Interface mutations in a minibinder designed against CspD

The target is the cold shock-like protein CspD. The binding site is a face of its β-sheet, where exposed aromatic side chains are bordered by polar and charged residues.

Target sequence: MATGIVKWFNSAKGYGFISADGTGHDVFAHFSSIVMDGYKSLKAGQPVQFEVNEGPKGLHATNIRADETSDTQISEKQAHFQREREEA

Starting binder sequence: QNPFLSKKEQKKIEKIGKKMLKINMKIMDRAIKIAERVLASNASGATIMTTIRALNTSIEIAEALKEYSTPKQQKKTDKAEDLLAELVQ

Folding the sequences together gives this model.
Amino acid sequence: MATGIVKWFNSAKGYGFISADGTGHDVFAHFSSIVMDGYKSLKAGQPVQFEVNEGPKGLHATNIRADETSDTQISEKQAHFQREREEA
Amino acid sequence: QNPFLSKKEQKKIEKIGKKMLKINMKIMDRAIKIAERVLASNASGATIMTTIRALNTSIEIAEALKEYSTPKQQKKTDKAEDLLAELVQ
């Protein structure tokens, strides 16, 4: 598990680069490795969590997700809130 | 545009941004030419990695200054992105 900041991401082409925290290494990010609902894209300056894999041509990121928020936690919170209202 | 800046301050920032972008495009152009040679030859791993870093950094700066860019500069950035993808994939 690594963290970093998105350097740039071209949404039309579906790839970009992340600057890994600590090392400052540039890590390749492809849209298919982004874990999010809906349109998979990143924004420059966005903090992310990811796994680093060493490929034949350099470092590649997998399981890329936002560093602070997950859609799963939001969905569980909404479902929990709805159940509480019905029981009251 | 920053609505809290005077007209004079906004114009100064624009001038600086355009100047920074012009300098960056020269660096990018050099990186593009090196990348084309690297892809056509058996370059060292160190040369390949240096070229990747140069393209990546110049692309990052060009995207940050995109609002000041011309269509020609945007086309060059697009080419740099394609070459970078070829080097890393």

All structures here are modelled, and every effect on binding is a prediction rather than a measurement. The 89-residue binder lays helices 2 and 3 across target Trp8, Tyr15, Phe17 and Phe28. Each variant carries mutations in the binder and is compared with its parent, the best design up to that point.

Variant 1 combines Gly45→Leu and Asn56→Val, both in helix 2. Gly45 has no stable contact, while Asn56 hydrogen-bonds to target Trp8 and Asp26 and rests against Phe17. The predicted binding outlook is strongly positive, and this variant becomes the parent. Val56 lies against target Phe17 and Asp26 with a backbone hydrogen bond to Trp8, and Leu45 grazes target Pro56 and Lys57. Binder Glu60 and Leu84 also gain contact with target Trp8 and Tyr15, respectively. Added nonpolar surface may improve the fit, although neither mutation can be credited alone.

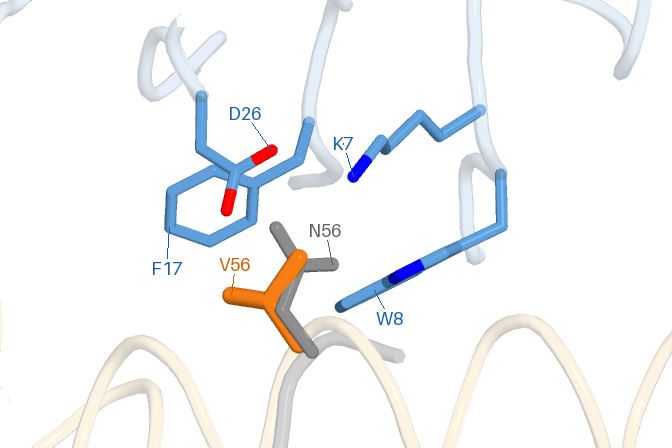
Asn56→Val with target Lys7, Trp8, Phe17 and Asp26, showing the old side chain in gray, the new one in orange and target residues in blue. Dashes in these pictures mark polar contacts in a single prediction; the text follows the consensus of the predictions, so the two can differ.

Variant 2 carries Ile52→Met and Glu60→Asn in helix 2. Ile52 brushes target Phe17 and Lys57, while Glu60 forms a salt bridge with target Lys7 and touches Trp8. The pair is predicted to weaken affinity greatly. No reliable bound arrangement emerges, but the shorter, neutral asparagine could not preserve the salt bridge, which may contribute.

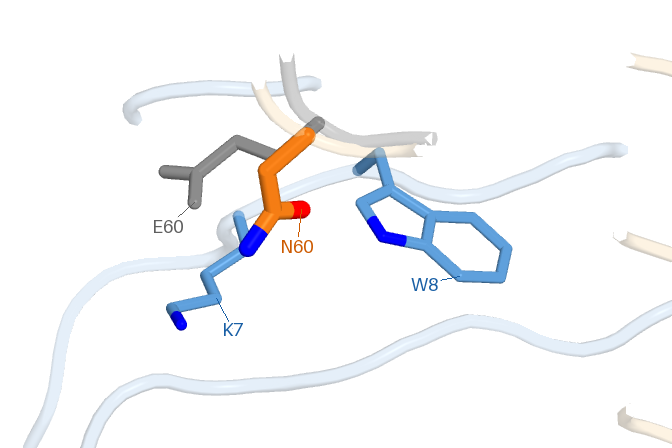
Glu60→Asn overlaid on the parent's pose, with target Lys7 and Trp8.

Variant 3 pairs Ile52→Asp with Leu84→Met. Ile52 lies at the edge of target Phe17 and Lys57, and Leu84, in helix 3, contacts target Trp8, Tyr15 and Phe17. Given these mutations, much diminished binding is expected. Asp52 finds no lasting partner, Met84 retains only target Phe17, and binder Glu60 loses target Trp8. A carboxylate near an aromatic ring and reduced packing are both plausible costs.

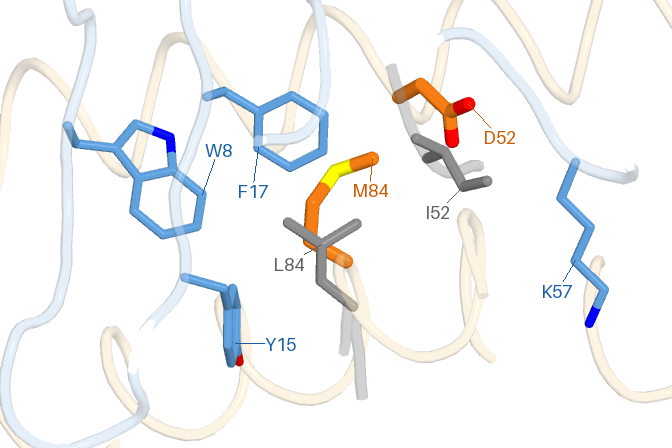
Leu84→Met and Ile52→Asp with target Trp8, Tyr15, Phe17 and Lys57.

Variant 4 contains Ile59→Asp and Gln89→Glu. Ile59, in helix 2, sits against target Trp8, and the terminal Gln89 has a backbone hydrogen bond to target Lys57. Against the parent, it likely loses heavily on predicted binding. The binder cannot be placed with confidence, possibly because a charge is costly to bury against the tryptophan ring.

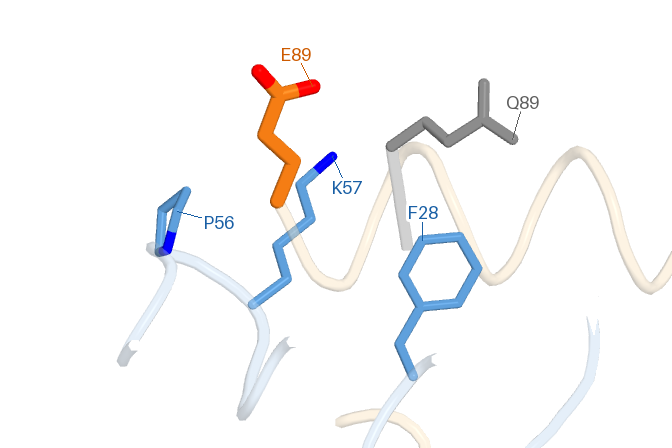
Gln89→Glu overlaid on the parent's pose, with target Phe28, Pro56 and Lys57.

Variant 5 introduces Leu45→Ile and Leu84→Ile. Leu45 skims target Pro56 and Lys57, while Leu84 meets target Trp8, Tyr15 and Phe17. Introducing the two isoleucines sharply decreases computed affinity. There is no dependable complex to explain this, though branching next to the backbone alters side-chain shape and generally suits a helix less well.

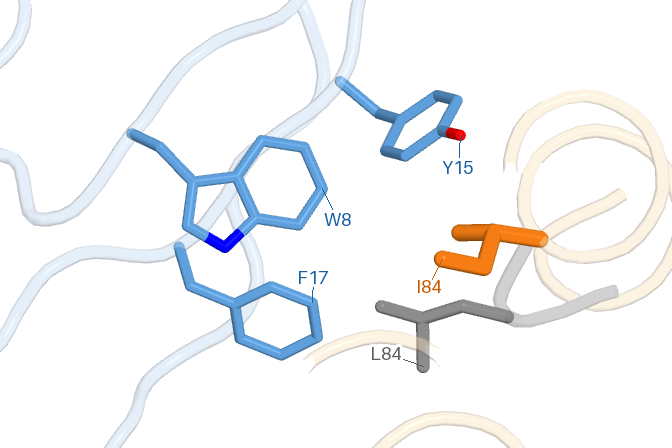
Leu84→Ile with target Trp8, Tyr15 and Phe17.

Variant 6 combines Arg53→Met and Glu60→Phe. Arg53, in helix 2, just reaches target Asp26, and Glu60 pairs with target Lys7 beside Trp8. Per the model, these mutations probably lower affinity substantially. The binding geometry is left uncertain. Both replace a charge that complements the target with a nonpolar group, which may suit this polar border poorly.

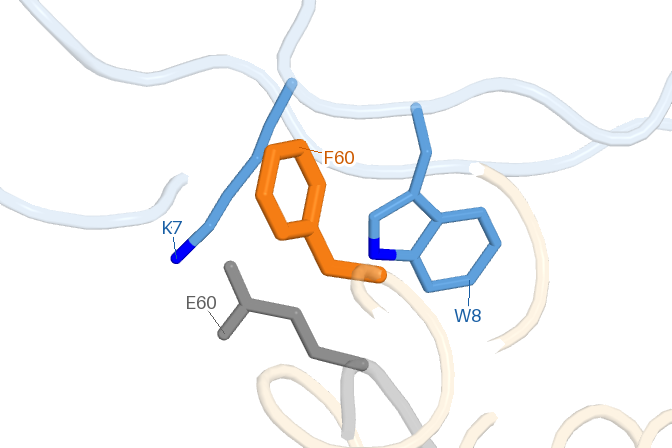
Glu60→Phe with target Lys7 and Trp8.

Variant 7 carries Glu81→Gln and Leu84→Ala in helix 3. Glu81 forms a salt bridge with target Lys13, a hydrogen bond to Asn10 and a backbone hydrogen bond to Tyr15; Leu84 spans target Trp8, Tyr15 and Phe17. The predicted outlook for binding is positive, and this variant becomes the parent, retaining Leu45 and Val56.

Gln81 gives up the salt bridge, keeps the hydrogen bonds and contacts target Trp8, while Ala84 touches only target Phe17. Binder Leu45 and Ile52 settle against target Lys57 and Phe17, respectively, and binder Asp82 gains a backbone hydrogen bond to target Tyr15, although binder Glu60 leaves target Trp8. The small, helix-favoring alanine may let the helices seat more closely, but its effect cannot be separated from that of the glutamine.

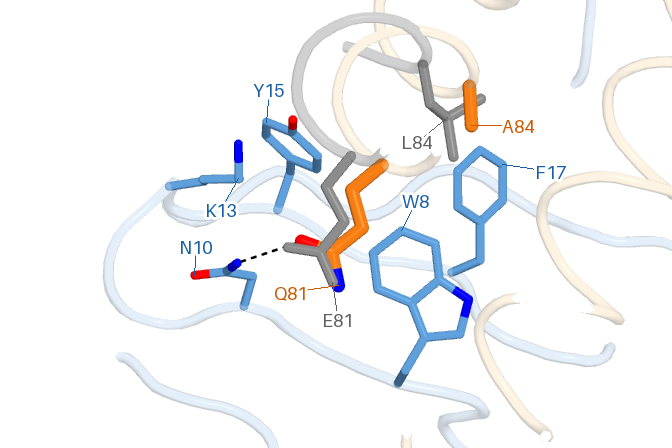
Glu81→Gln and Leu84→Ala with target Trp8, Asn10, Lys13, Tyr15 and Phe17.

Variant 8 pairs Val56→Lys with Ile59→Leu. Both parent residues contact target Trp8, and Val56 also meets target Phe17 and Asp26. This combination is predicted to weaken affinity severely. No well-defined complex results. A long, charged lysine may fit badly among the aromatic rings, and the altered branching at binder position 59 could also matter.

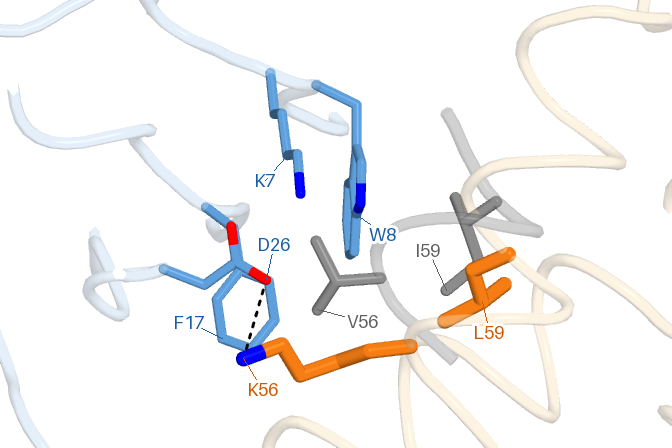
Val56→Lys and Ile59→Leu with target Lys7, Trp8, Phe17 and Asp26.

Variant 9 contains Ile59→Trp and Asp82→Val. Ile59 rests on target Trp8, while Asp82, in helix 3, forms a salt bridge with target Lys13 and hydrogen-bonds to Tyr15. Given both changes, the model expects greatly diminished binding. It offers no trustworthy placement, so crowding by the new indole and loss of the aspartate's polar contacts remain only possible explanations.

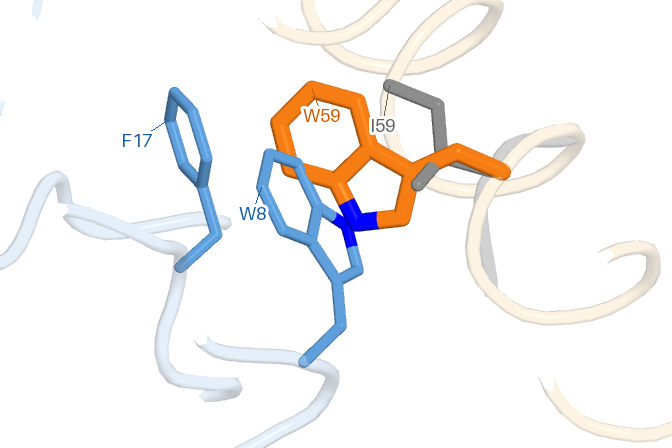
Ile59→Trp overlaid on the parent's pose, with target Trp8 and Phe17.

Variant 10 introduces Leu45→Arg and Val56→Ala. Leu45 lies along target Lys57, and Val56 sits among target Trp8, Phe17 and Asp26. Against the parent, the pair likely loses on modelled binding. Arg45 switches to a salt bridge with target Glu54, while Ala56 keeps the backbone hydrogen bond to target Trp8 but packs only against Phe17. Binder Thr57 and Val88 add contacts with target Lys7 and His60, respectively. These gains apparently do not offset the lost packing.

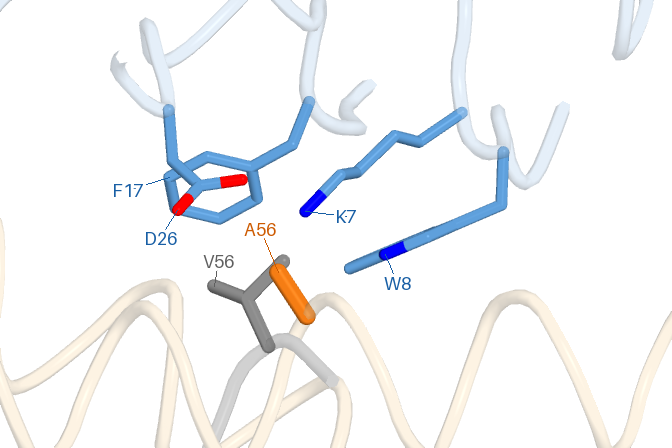
Val56→Ala with target Lys7, Trp8, Phe17 and Asp26.

Variant 11 combines Asp82→Leu and Leu87→Gln in helix 3. Asp82 engages target Lys13 and Tyr15, whereas Leu87 has only a glancing contact with target Lys57. Introducing both greatly decreases predicted affinity. The binder's position is unresolved, but leucine, like valine, cannot reproduce the salt bridge or side-chain hydrogen bond of Asp82, a plausible cause.

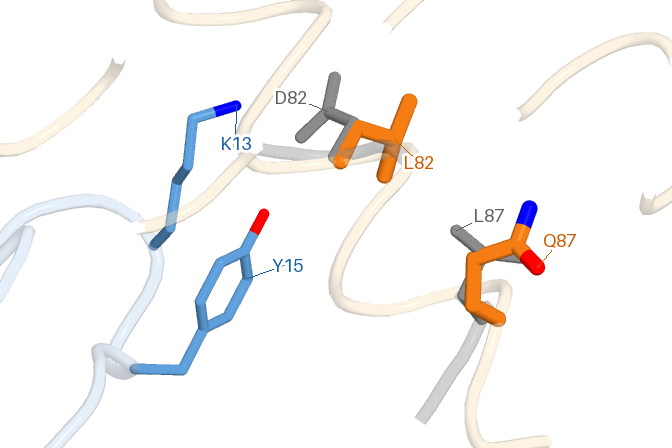
Asp82→Leu and Leu87→Gln overlaid on the parent's pose, with target Lys13 and Tyr15.

Variant 12 carries Arg53→His and Asp78→Gly. Arg53 brushes target Gly24 and Asp26, and Asp78, in helix 3, forms a salt bridge with target Lys13. Per the model, affinity is probably about the same, so the parent stays. His53 rests against target Asp26 and hydrogen-bonds to it, while Gly78 has a backbone hydrogen bond to target Lys13. Binder Val56 and Gln81 add packing against target Lys7 and Asn10, respectively. Either the gains balance the lost salt bridge or that bridge contributes little.

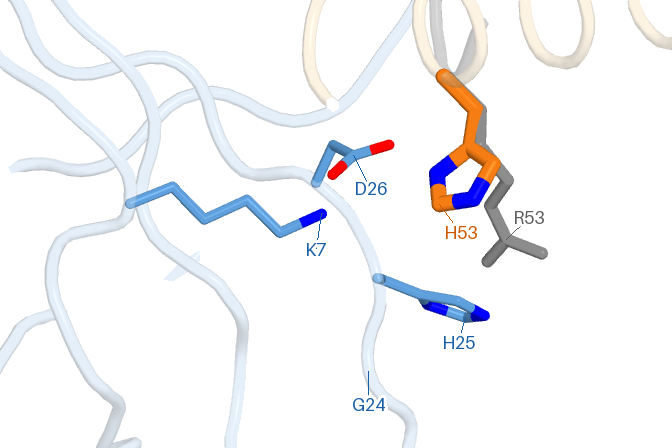
Arg53→His with target Lys7, Gly24, His25 and Asp26.

Variant 13 pairs Leu45→Glu with Ala85→Val. Leu45 contacts target Lys57, and Ala85, in helix 3, meets target Tyr15 and Phe28. The computed binding outlook is negative. Glu45 makes no persistent contact despite the nearby lysine, and Val85 touches the same rings as alanine. Binder Asp82 loses its backbone hydrogen bond to target Tyr15, and binder Gln89 leaves target Phe28. Lost leucine packing, a helix displaced by the larger valine, or both could be responsible.

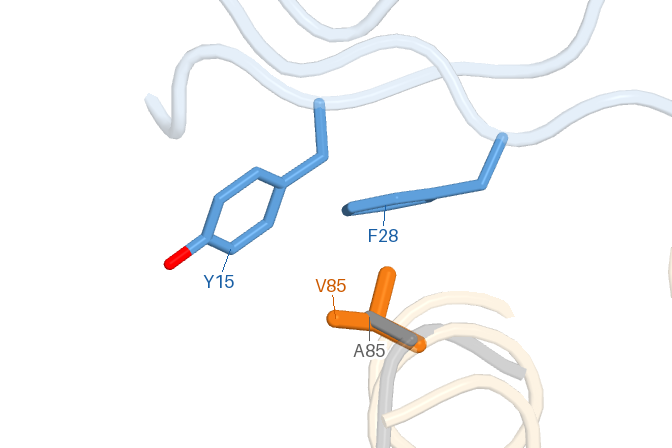
Ala85→Val with target Tyr15 and Phe28.

Variant 14 contains Val56→Ser and Ser69→Ala. Val56 contacts target Trp8, Phe17 and Asp26, while Ser69 lies in a binder loop without a stable partner. The pair is predicted to leave affinity roughly as it is, and neither mutation is kept. Ser56 hydrogen-bonds to target Trp8, and Ala69 stays unengaged. Binder Met49 reaches target Leu59 and binder Thr57 hydrogen-bonds to target Lys7, while binder Asp82 loses its backbone bond to target Tyr15. The new interactions may compensate for the valine's packing.

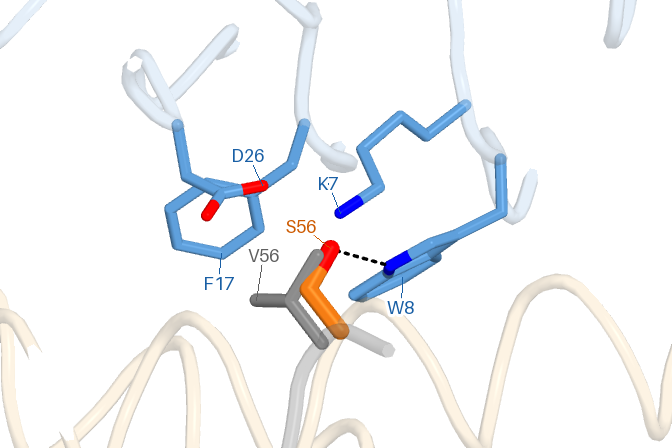
Val56→Ser with target Lys7, Trp8, Phe17 and Asp26.

Variant 15 introduces Glu60→Trp and Gln81→Trp. Glu60 lies against target Lys7, and Gln81 links target Trp8, Asn10 and Tyr15. Against the parent, it likely loses by a wide margin on predicted binding. No convincing bound structure is obtained. The indoles may be too bulky for these positions, and the glutamine's amide is no longer available for hydrogen bonding.

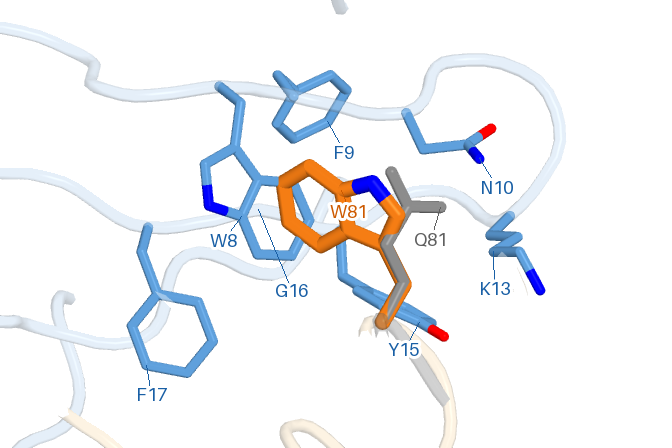
Gln81→Trp overlaid on the parent's pose, with target residues including Trp8, Asn10, Lys13 and Tyr15.

Variant 16 combines Gln10→Asn in helix 1 with Lys72→Arg in helix 3. Neither parent residue has a steady partner on the target. Introducing them leaves modelled affinity essentially unchanged, and the parent is retained. The new residues also stay off the interface, which probably explains why these conservative changes matter little.

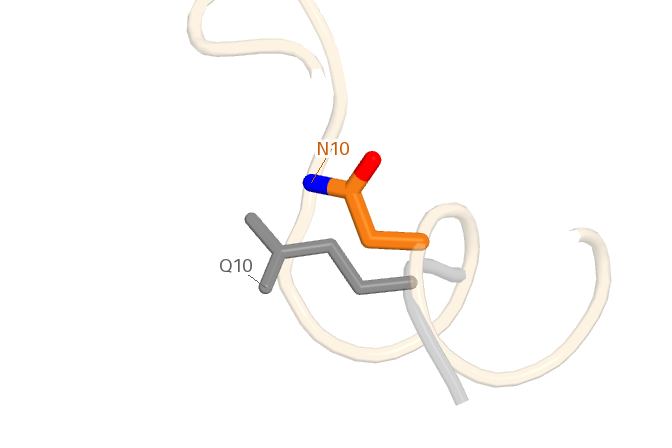
Gln10→Asn, with no target residue near enough to be drawn.

Variant 17 carries Ile59→Tyr and Gln89→Thr, at positions that contact target Trp8 and Phe28, respectively. Per the model, the pair probably lowers affinity. Both contacts persist, and binder Met49 and Thr57 gain target Leu59 and Lys7, respectively. However, binder Ala85 loses target Phe28, and binder Asp82 loses its backbone hydrogen bond to target Tyr15, suggesting that helix 3 sits less well.

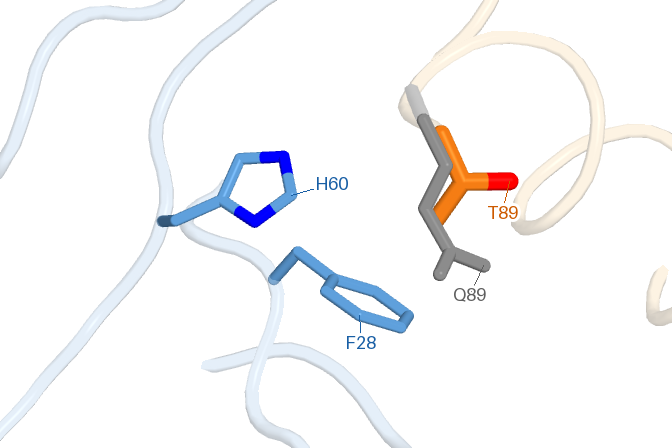
Gln89→Thr with target Phe28 and His60.

Variant 18 pairs Arg53→Trp with Asp78→Gln. Arg53 lightly contacts target Gly24 and Asp26, and Asp78 pairs with target Lys13. These mutations are predicted to weaken affinity drastically. The complex is too uncertain to interpret. Because variant 12 tolerates losing the Asp78 charge, the bulky tryptophan is a reasonable suspect, though it is not tested alone.

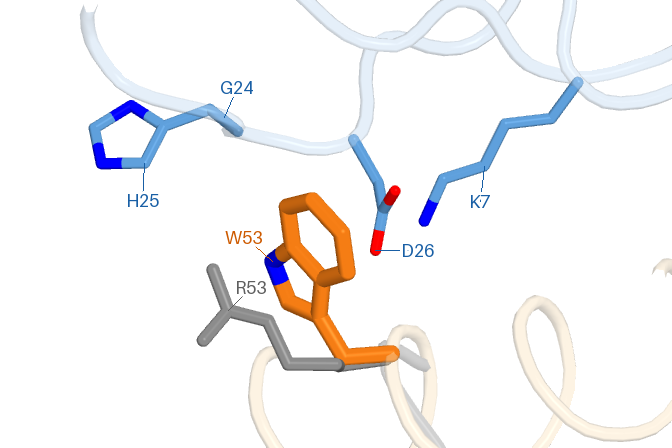
Arg53→Trp overlaid on the parent's pose, with target Lys7, Gly24, His25 and Asp26.

The best design overall is variant 7, which carries Gly45→Leu, Asn56→Val, Glu81→Gln and Leu84→Ala. Its interface is modelled with confidence, and its predicted binding is far better than that of the starting design.

Final binder sequence: QNPFLSKKEQKKIEKIGKKMLKINMKIMDRAIKIAERVLASNASLATIMTTIRALVTSIEIAEALKEYSTPKQQKKTDKAQDLAAELVQ

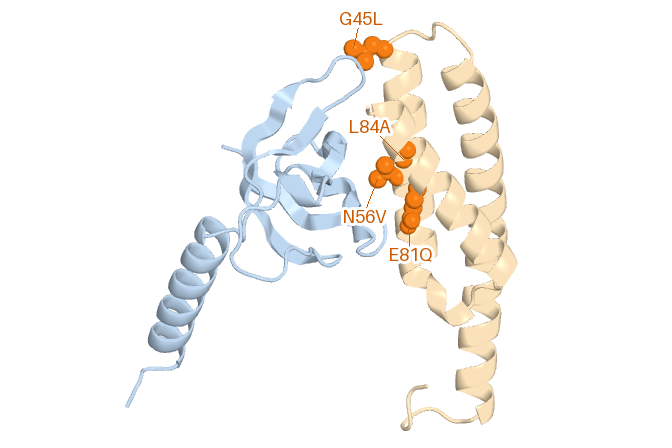
The whole final complex, with the target in pale blue, the binder in pale orange and side chains that differ from the start as orange spheres.

The predictions favor compact side chains over the aromatic face of CspD, although paired mutations make each positional preference an inference. In binder helix 2, Val56 and Ile59 cover target Trp8, with serine an apparent alternative to the valine. Binder Ile52 meets target Phe17, and binder Leu45 and Ile48 lie along target Lys57. In helix 3, Ala84, Ala85 and Val88 together cover target Tyr15, Phe17 and Phe28, with the binder's terminal Gln89 also touching that last ring.

Around this core, the predictions favor matched polar groups: binder Gln81 for target Asn10, binder Asp82 for target Lys13 and Tyr15, binder Glu60 beside target Lys7, and arginine or histidine at binder position 53 near target Asp26. They disfavor variants that place charges at binder positions 45, 52, 56 or 59, large aromatics at 53, 59, 60 or 81, or nonpolar residues at 82.